# Mutations in a minibinder against an archaeal MoaD/ThiS family protein

The target was an archaeal protein of the MoaD/ThiS family, possibly a single domain of it.

Target sequence: MLAKEDLSLRVKVRVFARLRELLKNREIEVEMGDGATVKDLLSILVEKYGEELREYLFLKDGSLKDHFVIYINGVSLNEAGGVHGILRNGDIVAILPPISGG

Starting sequence of the 64-residue binder: QSSLDEEDIELLARIAYRMYREQKGSGKFSEALIERMKQLLREYSDDPDSFSKAYKKFMALVNQ

Backbone model:
């Protein structure tokens, strides 16, 4: 059981396309401790939604698949410092799965 | 069911704009790149109204 007094950040996650179907939500609010990273956020989501999400987001070696589009407050994941980028209270994280060519 | 709310539309438009800027770099206006971003917006917008709104916002950013 998690102690709520250790959670000081609230981050909104907006998902699109197939991720909305996987998560059965358009938006998820996640509470985390100070110093939480994008990688921590993704791990919390995987813990909440299970192996199907894990296999969707990560390679077998545990690294994030590189075809996802992730933006934090309108800044790309790379510009935010990659998966180790620090999140702030009120951040909005958009996750867009890869789009098949057409 | 696929309709986007106003926050979704704003996010998609700004993401498409950032991708446009990153791919264009310091180069000239590119109709081909605009068409690719338009197609991206169509793929993430499941209905014509959401697509139209997102595309309008995207083009407003391009034309600033």
């Amino acid at each position: 059981m998690l102690a709520k007094e250790d959670l000081s950040l609230r981050v909104k996650v907006r998902v699109f396309a197939r991720l909305r179907e996987l998560l059965k939500n358009r938006e998820i609010e996640v509470e985390m401790g100070d110093g939480a990273t994008v990688k921590d956020l993704l791990s919390i989501l995987v813990e909440k939604y299970g192996e199907e999400l894990r296999e969707y987001l990560f390679l077998k070696d545990g690294s994030l698949k590189d075809h996802f589009v992730i933006y934090i407050n309108g800044v790309s994941l790379n510009e935010a410092g990659g998966v180790h980028g620090i999140l702030r209270n009120g951040d909005i994280v958009a996750i867009l799965p890869p789009i098949s060519g057409g | 069911q696929s309709s986007l709310d106003e926050e979704d539309i704003e996010l998609l438009a700004r993401i498409a704009y950032r991708m446009y800027r990153e791919q264009k770099g310091s180069g000239k206006f590119s109709e081909a790149l605009i068409e690719r971003m338009k197609q991206l917006l169509r793929e993430y917008s499941d209905d014509p109204d959401s697509f139209s709104k997102a595309y309008k916002k995207f083009m407003a950013l391009v034309n600033q």

The target site combined a largely hydrophobic surface (F16, A17, Y71, L96, I99) with basic R14, R20 and R26 and acidic E27 and E79. The binder met it with an N-terminal loop and helices 1 and 2. All complexes were modeled and all outcomes predicted, with nothing measured experimentally. Each trial mutated the baseline, the best binder up to that point.

## Trial 1: L11->I + M37->K

Binder L11, in helix 1, lay against target R14, while M37 in helix 2 had no stable contact. Computed binding went up, and both mutations entered the baseline. I11 reached target F16 as well as R14, and K37 stayed out of the interface. The branched isoleucine may have fitted better, although neither mutation was tested alone.

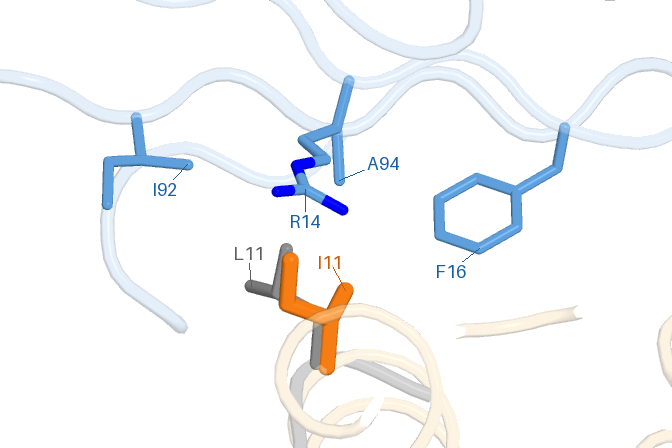
L11->I beside target R14, F16, I92 and A94, with the old side chain gray, the new one orange and target residues blue. Throughout, dashed lines are the polar contacts of just the one model drawn; the discussion ignores those that don't recur across predictions.

## Trial 2: E43->G

Binder E43, in helix 2, rested on target I99. Glycine was predicted to be advantageous and was kept. G43 only grazed I99, and binder R18 gained a hydrogen bond to the target G74 backbone. Removing a carboxylate from beside a hydrophobic side chain plausibly reduced the cost of shedding water.

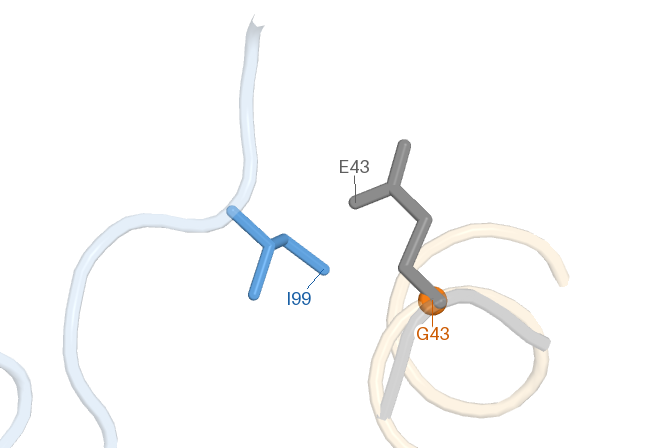
E43->G next to target I99.

## Trial 3: I15->L + R18->M

In helix 1, binder I15 contacted target Y71 and L96. Binder R18 lay along Y71, hydrogen-bonded to the target G74 backbone and formed a salt bridge with target E79. Computed binding went down sharply, so the baseline stood. L15 touched target V69, Y71 and L96, whereas M18 shifted to target V75 and S76. The loss of arginine's polar interactions probably contributed.

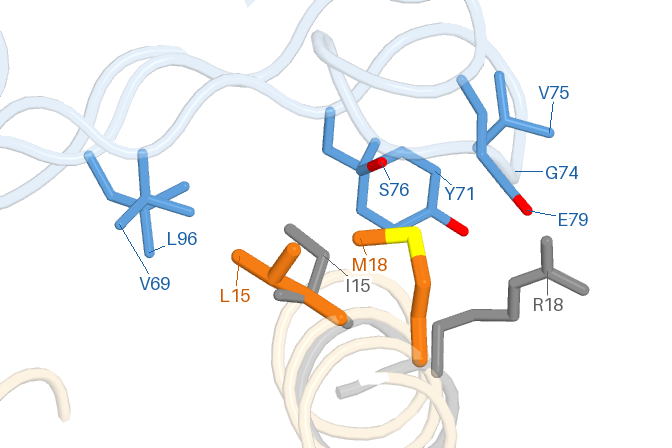
I15->L + R18->M among target V69, Y71, G74, V75, S76, E79 and L96.

## Trial 4: I15->L + R18->K + E22->Q

Binder I15 and R18 shared target Y71, and E22, further along helix 1, sat near the like-charged target E79. The combination was predicted to be severely damaging and was dropped. K18 kept Y71 and the E79 salt bridge but lost the bond to target G74, while Q22 made no lasting contact. As in trial 3, binder L12 left target L96. Either the shared leucine's shape or the missing guanidinium group could have been responsible.

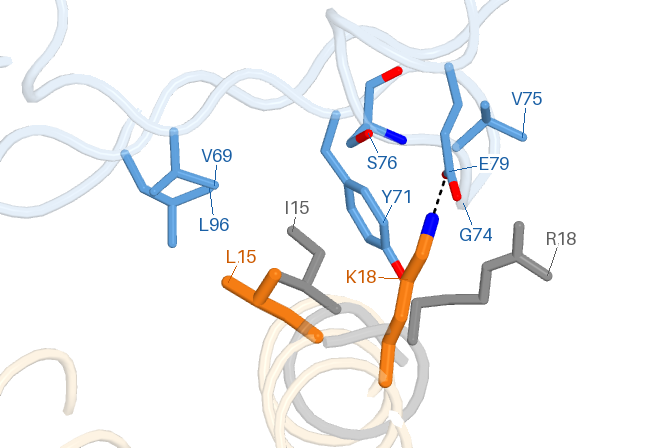
I15->L + R18->K near target V69, Y71, G74, E79 and L96.

## Trial 5: L4->M + I11->V + L12->F

Binder loop residue L4 brushed target R20 and R26. In helix 1, I11 contacted target R14 and F16, and L12 contacted target F16 and L96. Computed binding went down steeply, and the baseline was retained. The binder could not be placed reliably, so poor packing by the smaller valine or bulkier phenylalanine remained conjecture.

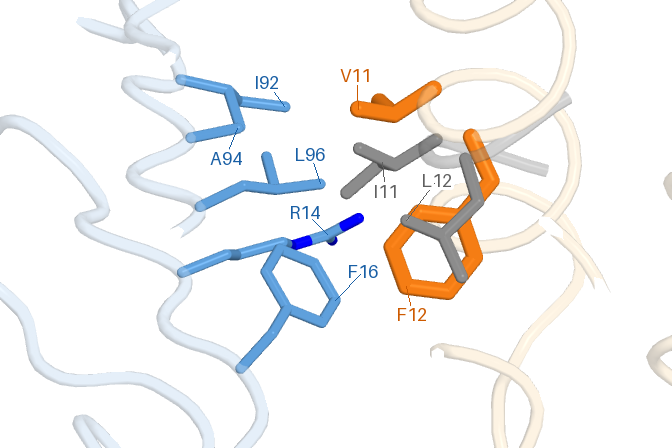
I11->V + L12->F with target R14, F16 and L96.

## Trial 6: D8->E + R18->Q

Binder D8, in helix 1, touched target F16 and formed salt bridges with target R14, R20 and R26, while binder R18 paired with target E79. These mutations were predicted to be damaging and were not kept. E8 preserved its salt bridges, but binder D5 lost its bridge to R26. Q18 held target Y71 and G74 without pairing with E79. The lost charge pairs offered a likely explanation.

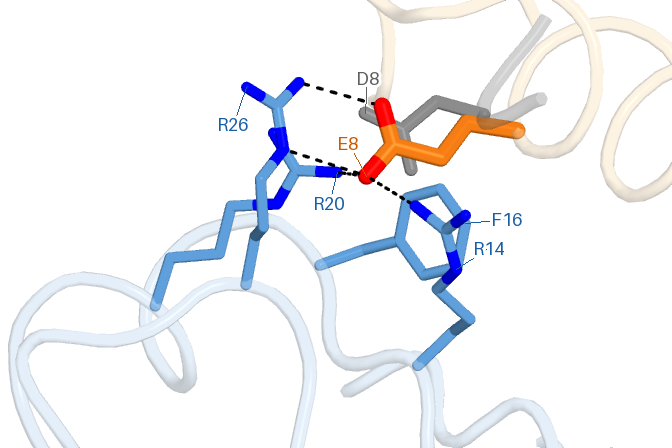
D8->E facing target R14, F16, R20 and R26.

## Trial 7: I15->A + E22->H + Y44->V

Binder Y44, in helix 2, nestled against target A17, L96 and I99 and hydrogen-bonded to the target P97 backbone. Binder I15 covered target Y71 and L96, and E22 lay near target E79. Computed binding went far down, leaving the baseline in place. No dependable binding geometry emerged, perhaps because shrinking I15 and Y44 stripped hydrophobic support from both helices.

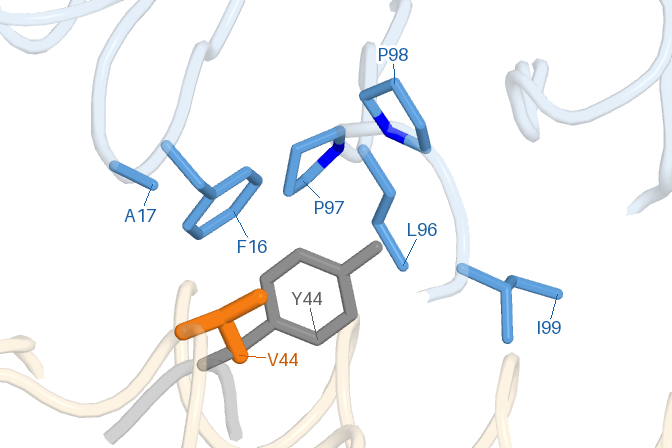
Y44->V beside target A17, L96, P97 and I99.

## Trial 8: L12->F + Y44->M

Binder L12 and Y44 met at target L96, with L12 also touching target F16. Predicted to be highly damaging, the pair was discarded. The complex was too uncertain to assign contacts. Methionine lacks tyrosine's ring and hydroxyl, and phenylalanine may have crowded position 12, but these effects were not separated.

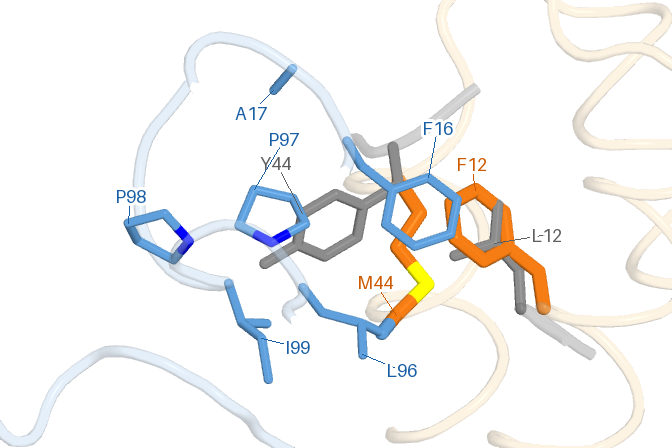
L12->F + Y44->M around target F16, A17, L96, P97 and I99.

## Trial 9: D5->K + G43->I

Binder loop residue D5 formed salt bridges with target R14 and R26, and G43 skimmed target I99. Computed binding went down, and neither mutation was retained. K5 paired with target E27 but sat close to R14, while I43 packed against I99. Binder D8 lost its bridges to target R20 and R26, although binder D46 picked up R20. Charge reversal probably disturbed the network around these arginines.

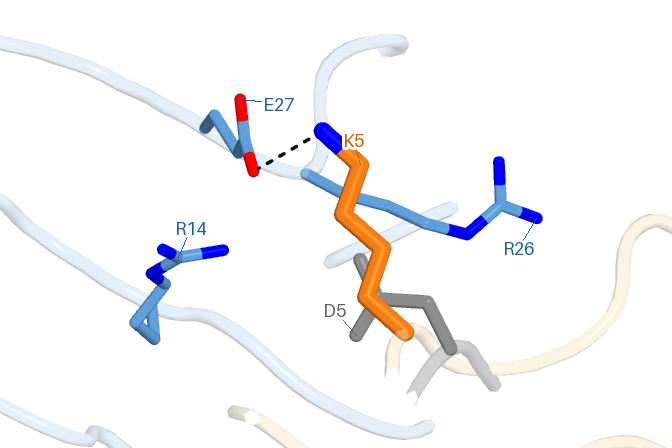
D5->K near target R14, R26 and E27.

## Trial 10: Q1->N + L40->M + L41->I

Neither the binder's terminal Q1 nor L40 and L41 in helix 2 touched the target consistently. The set was predicted to be advantageous and became the baseline. M40 lightly contacted target L96 and I99, N1 and I41 stayed uninvolved, and binder L12 lost its packing against target F16 and L96. These contacts did not clearly explain the gain.

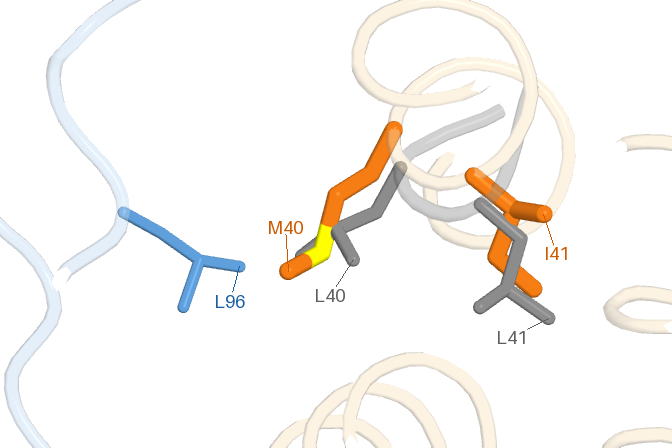
L40->M + L41->I with target L96.

## Trial 11: D8->I + R18->Q + G43->F

Binder D8 engaged the target arginines, R18 bridged to target E79, and G43 bordered target I99. Computed binding went down markedly, and the baseline held. No trustworthy arrangement was found. Removing the charges at positions 8 and 18 was a plausible cause, possibly compounded by bulk at 43.

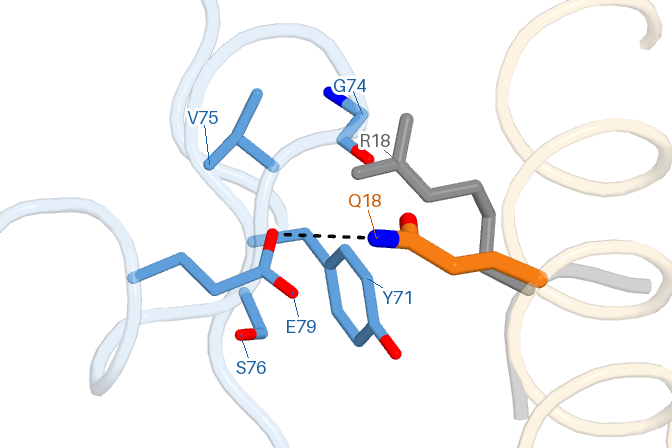
R18->Q beside target Y71, G74 and E79.

## Trial 12: R36->Q

Binder R36, in helix 2, had no regular target partner. Glutamine was predicted to be tolerated, without enough change to replace the baseline. Q36 also stayed off the interface, which probably explained the result, although binder S3 lost its backbone hydrogen bond to target R26.

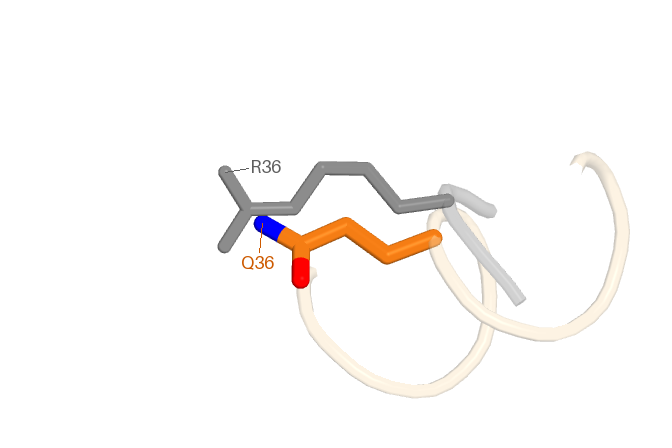
R36->Q, with no target residue close enough to draw.

## Trial 13: S2->N + S3->A + R14->N

In the binder loop, S2 grazed target R20 and the S3 backbone bonded to target R26. The binder's own R14, in helix 1, had no persistent contact. Computed binding stayed about level, and the baseline was unchanged. N2 and A3 reproduced the old contacts and N14 added none, suggesting that these side chains contributed little.

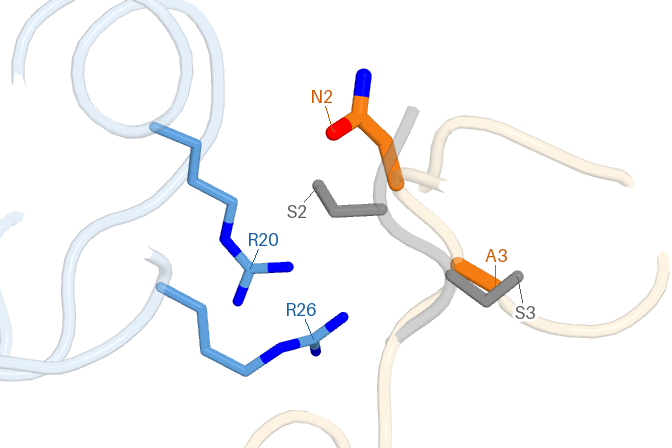
S2->N + S3->A near target R20 and R26.

## Trial 14: D8->R + I11->A

Binder D8 paired with the target arginines, and I11 lay across target R14 and F16. The mutations were predicted to be damaging and were set aside. R8 hydrogen-bonded to the backbones of target V15 and R26 but brought positive charge near target R20 and R26. A11 scarcely reached R14, and binder D5 lost its bridge there. Repulsion and thinner packing likely outweighed the new bonds.

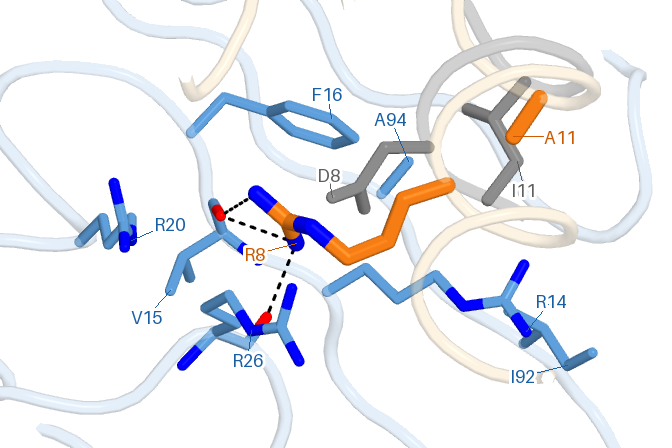
D8->R + I11->A among target R14, V15, F16, R20 and R26.

## Trial 15: S3->A + E31->D

Binder S3 held target R26 through its backbone, while E31 in helix 2 lay outside the interface. With computed binding essentially unmoved, the baseline remained. A3 kept the bond and D31 found no partner, consistent with a neutral change.

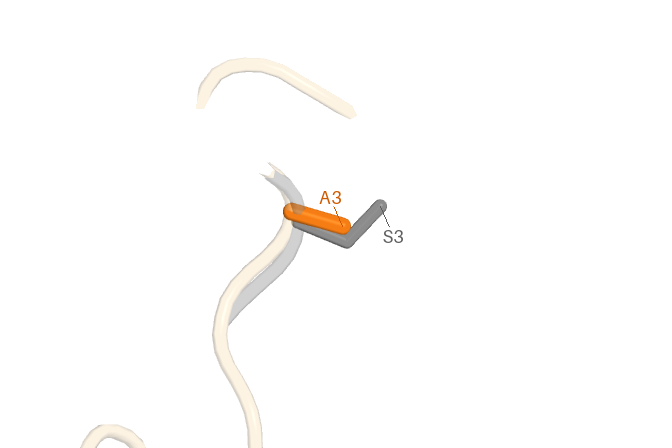
S3->A, with no target residue within drawing range.

## Trial 16: L4->A + D8->N + M40->F

In this baseline, binder L4 rested on target F16, D8 bridged the target arginines, and M40 brushed target L96 and I99. The set was predicted to be strongly damaging and was rejected. A4 moved to target R14 and E27, F40 packed against L96, and N8 touched R14 and F16 without salt bridges. Binder D5 lost R14 and binder I11 lost F16. New bridges from binder D46 to target R20 and R26 apparently could not offset this disruption.

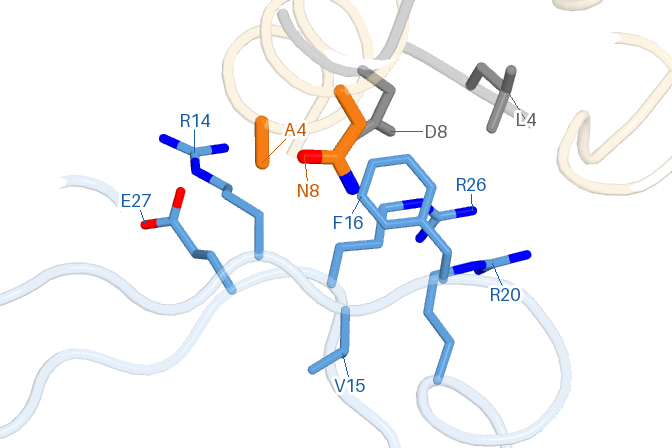
L4->A + D8->N with target R14, F16, R20, R26 and E27.

## Trial 17: E35->A

Binder E35, in helix 2, made no sustained target contact. Computed binding hardly changed, and alanine was not adopted. A35 was equally detached, so the charge here was probably dispensable.

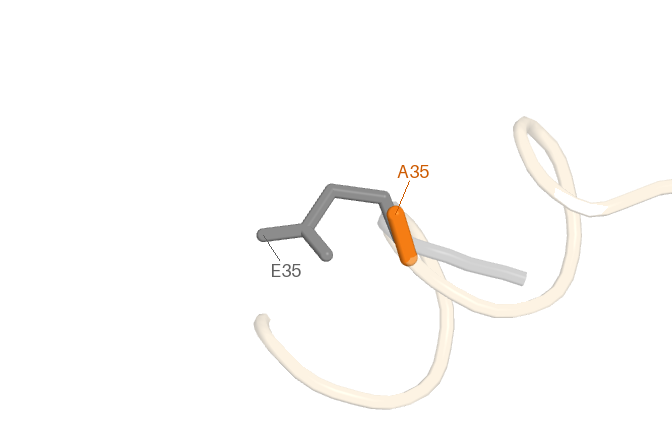
E35->A, with no target residue near enough to show.

## Trial 18: S3->A

Binder S3 hydrogen-bonded to target R26. Alanine alone was predicted to be tolerated but no real improvement, so the baseline kept serine. The bond persisted, presumably because it required only the backbone.

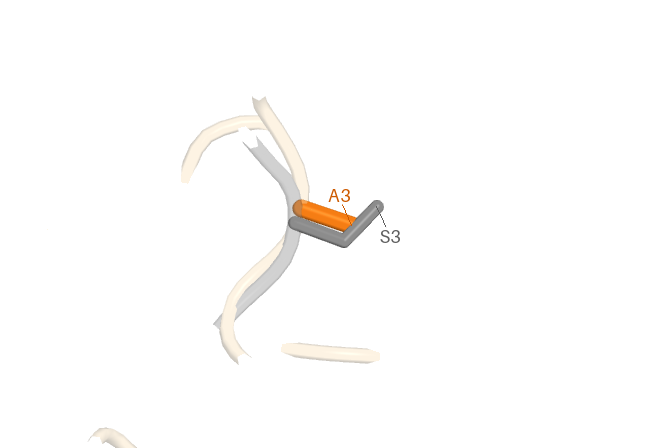
S3->A, with no target residue close enough to appear.

## Final design and what the target favored

The best design was that of trial 10, carrying Q1->N + L11->I + M37->K + L40->M + L41->I + E43->G. Its computed binding was far above that of the start, and its interface was modeled with confidence.

Final sequence: NSSLDEEDIEILARIAYRMYREQKGSGKFSEALIERKKQMIRGYSDDPDSFSKAYKKFMALVNQ

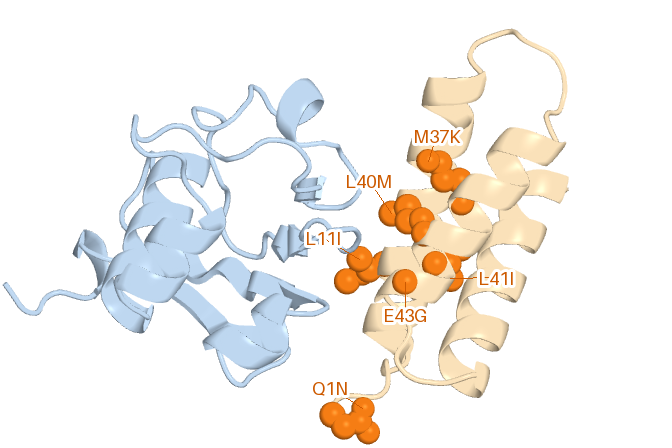
The final complex, with the target pale blue, the binder pale orange and side chains that differ from the start as orange spheres.

The predictions favored acidic binder residues facing target R14, R20 and R26, notably D5 and D8, with E7 also pairing with R14. They favored isoleucine at binder position 11, against target R14 and F16, and at 15, against target Y71 and L96. Arginine at 18 combined contacts with target Y71, G74 and E79 that no tested substitute fully reproduced. Tyrosine at 44 supplied aromatic packing around target A17, L96 and I99 and a hydrogen bond to the P97 backbone, and glycine was preferred to glutamate at 43.

The predictions disfavored removing or reversing the charge at binder positions 5 and 8, shrinking 11, enlarging 12, and replacing I15, R18 or Y44. Those mutations were all made in combinations, so their individual costs remained uncertain.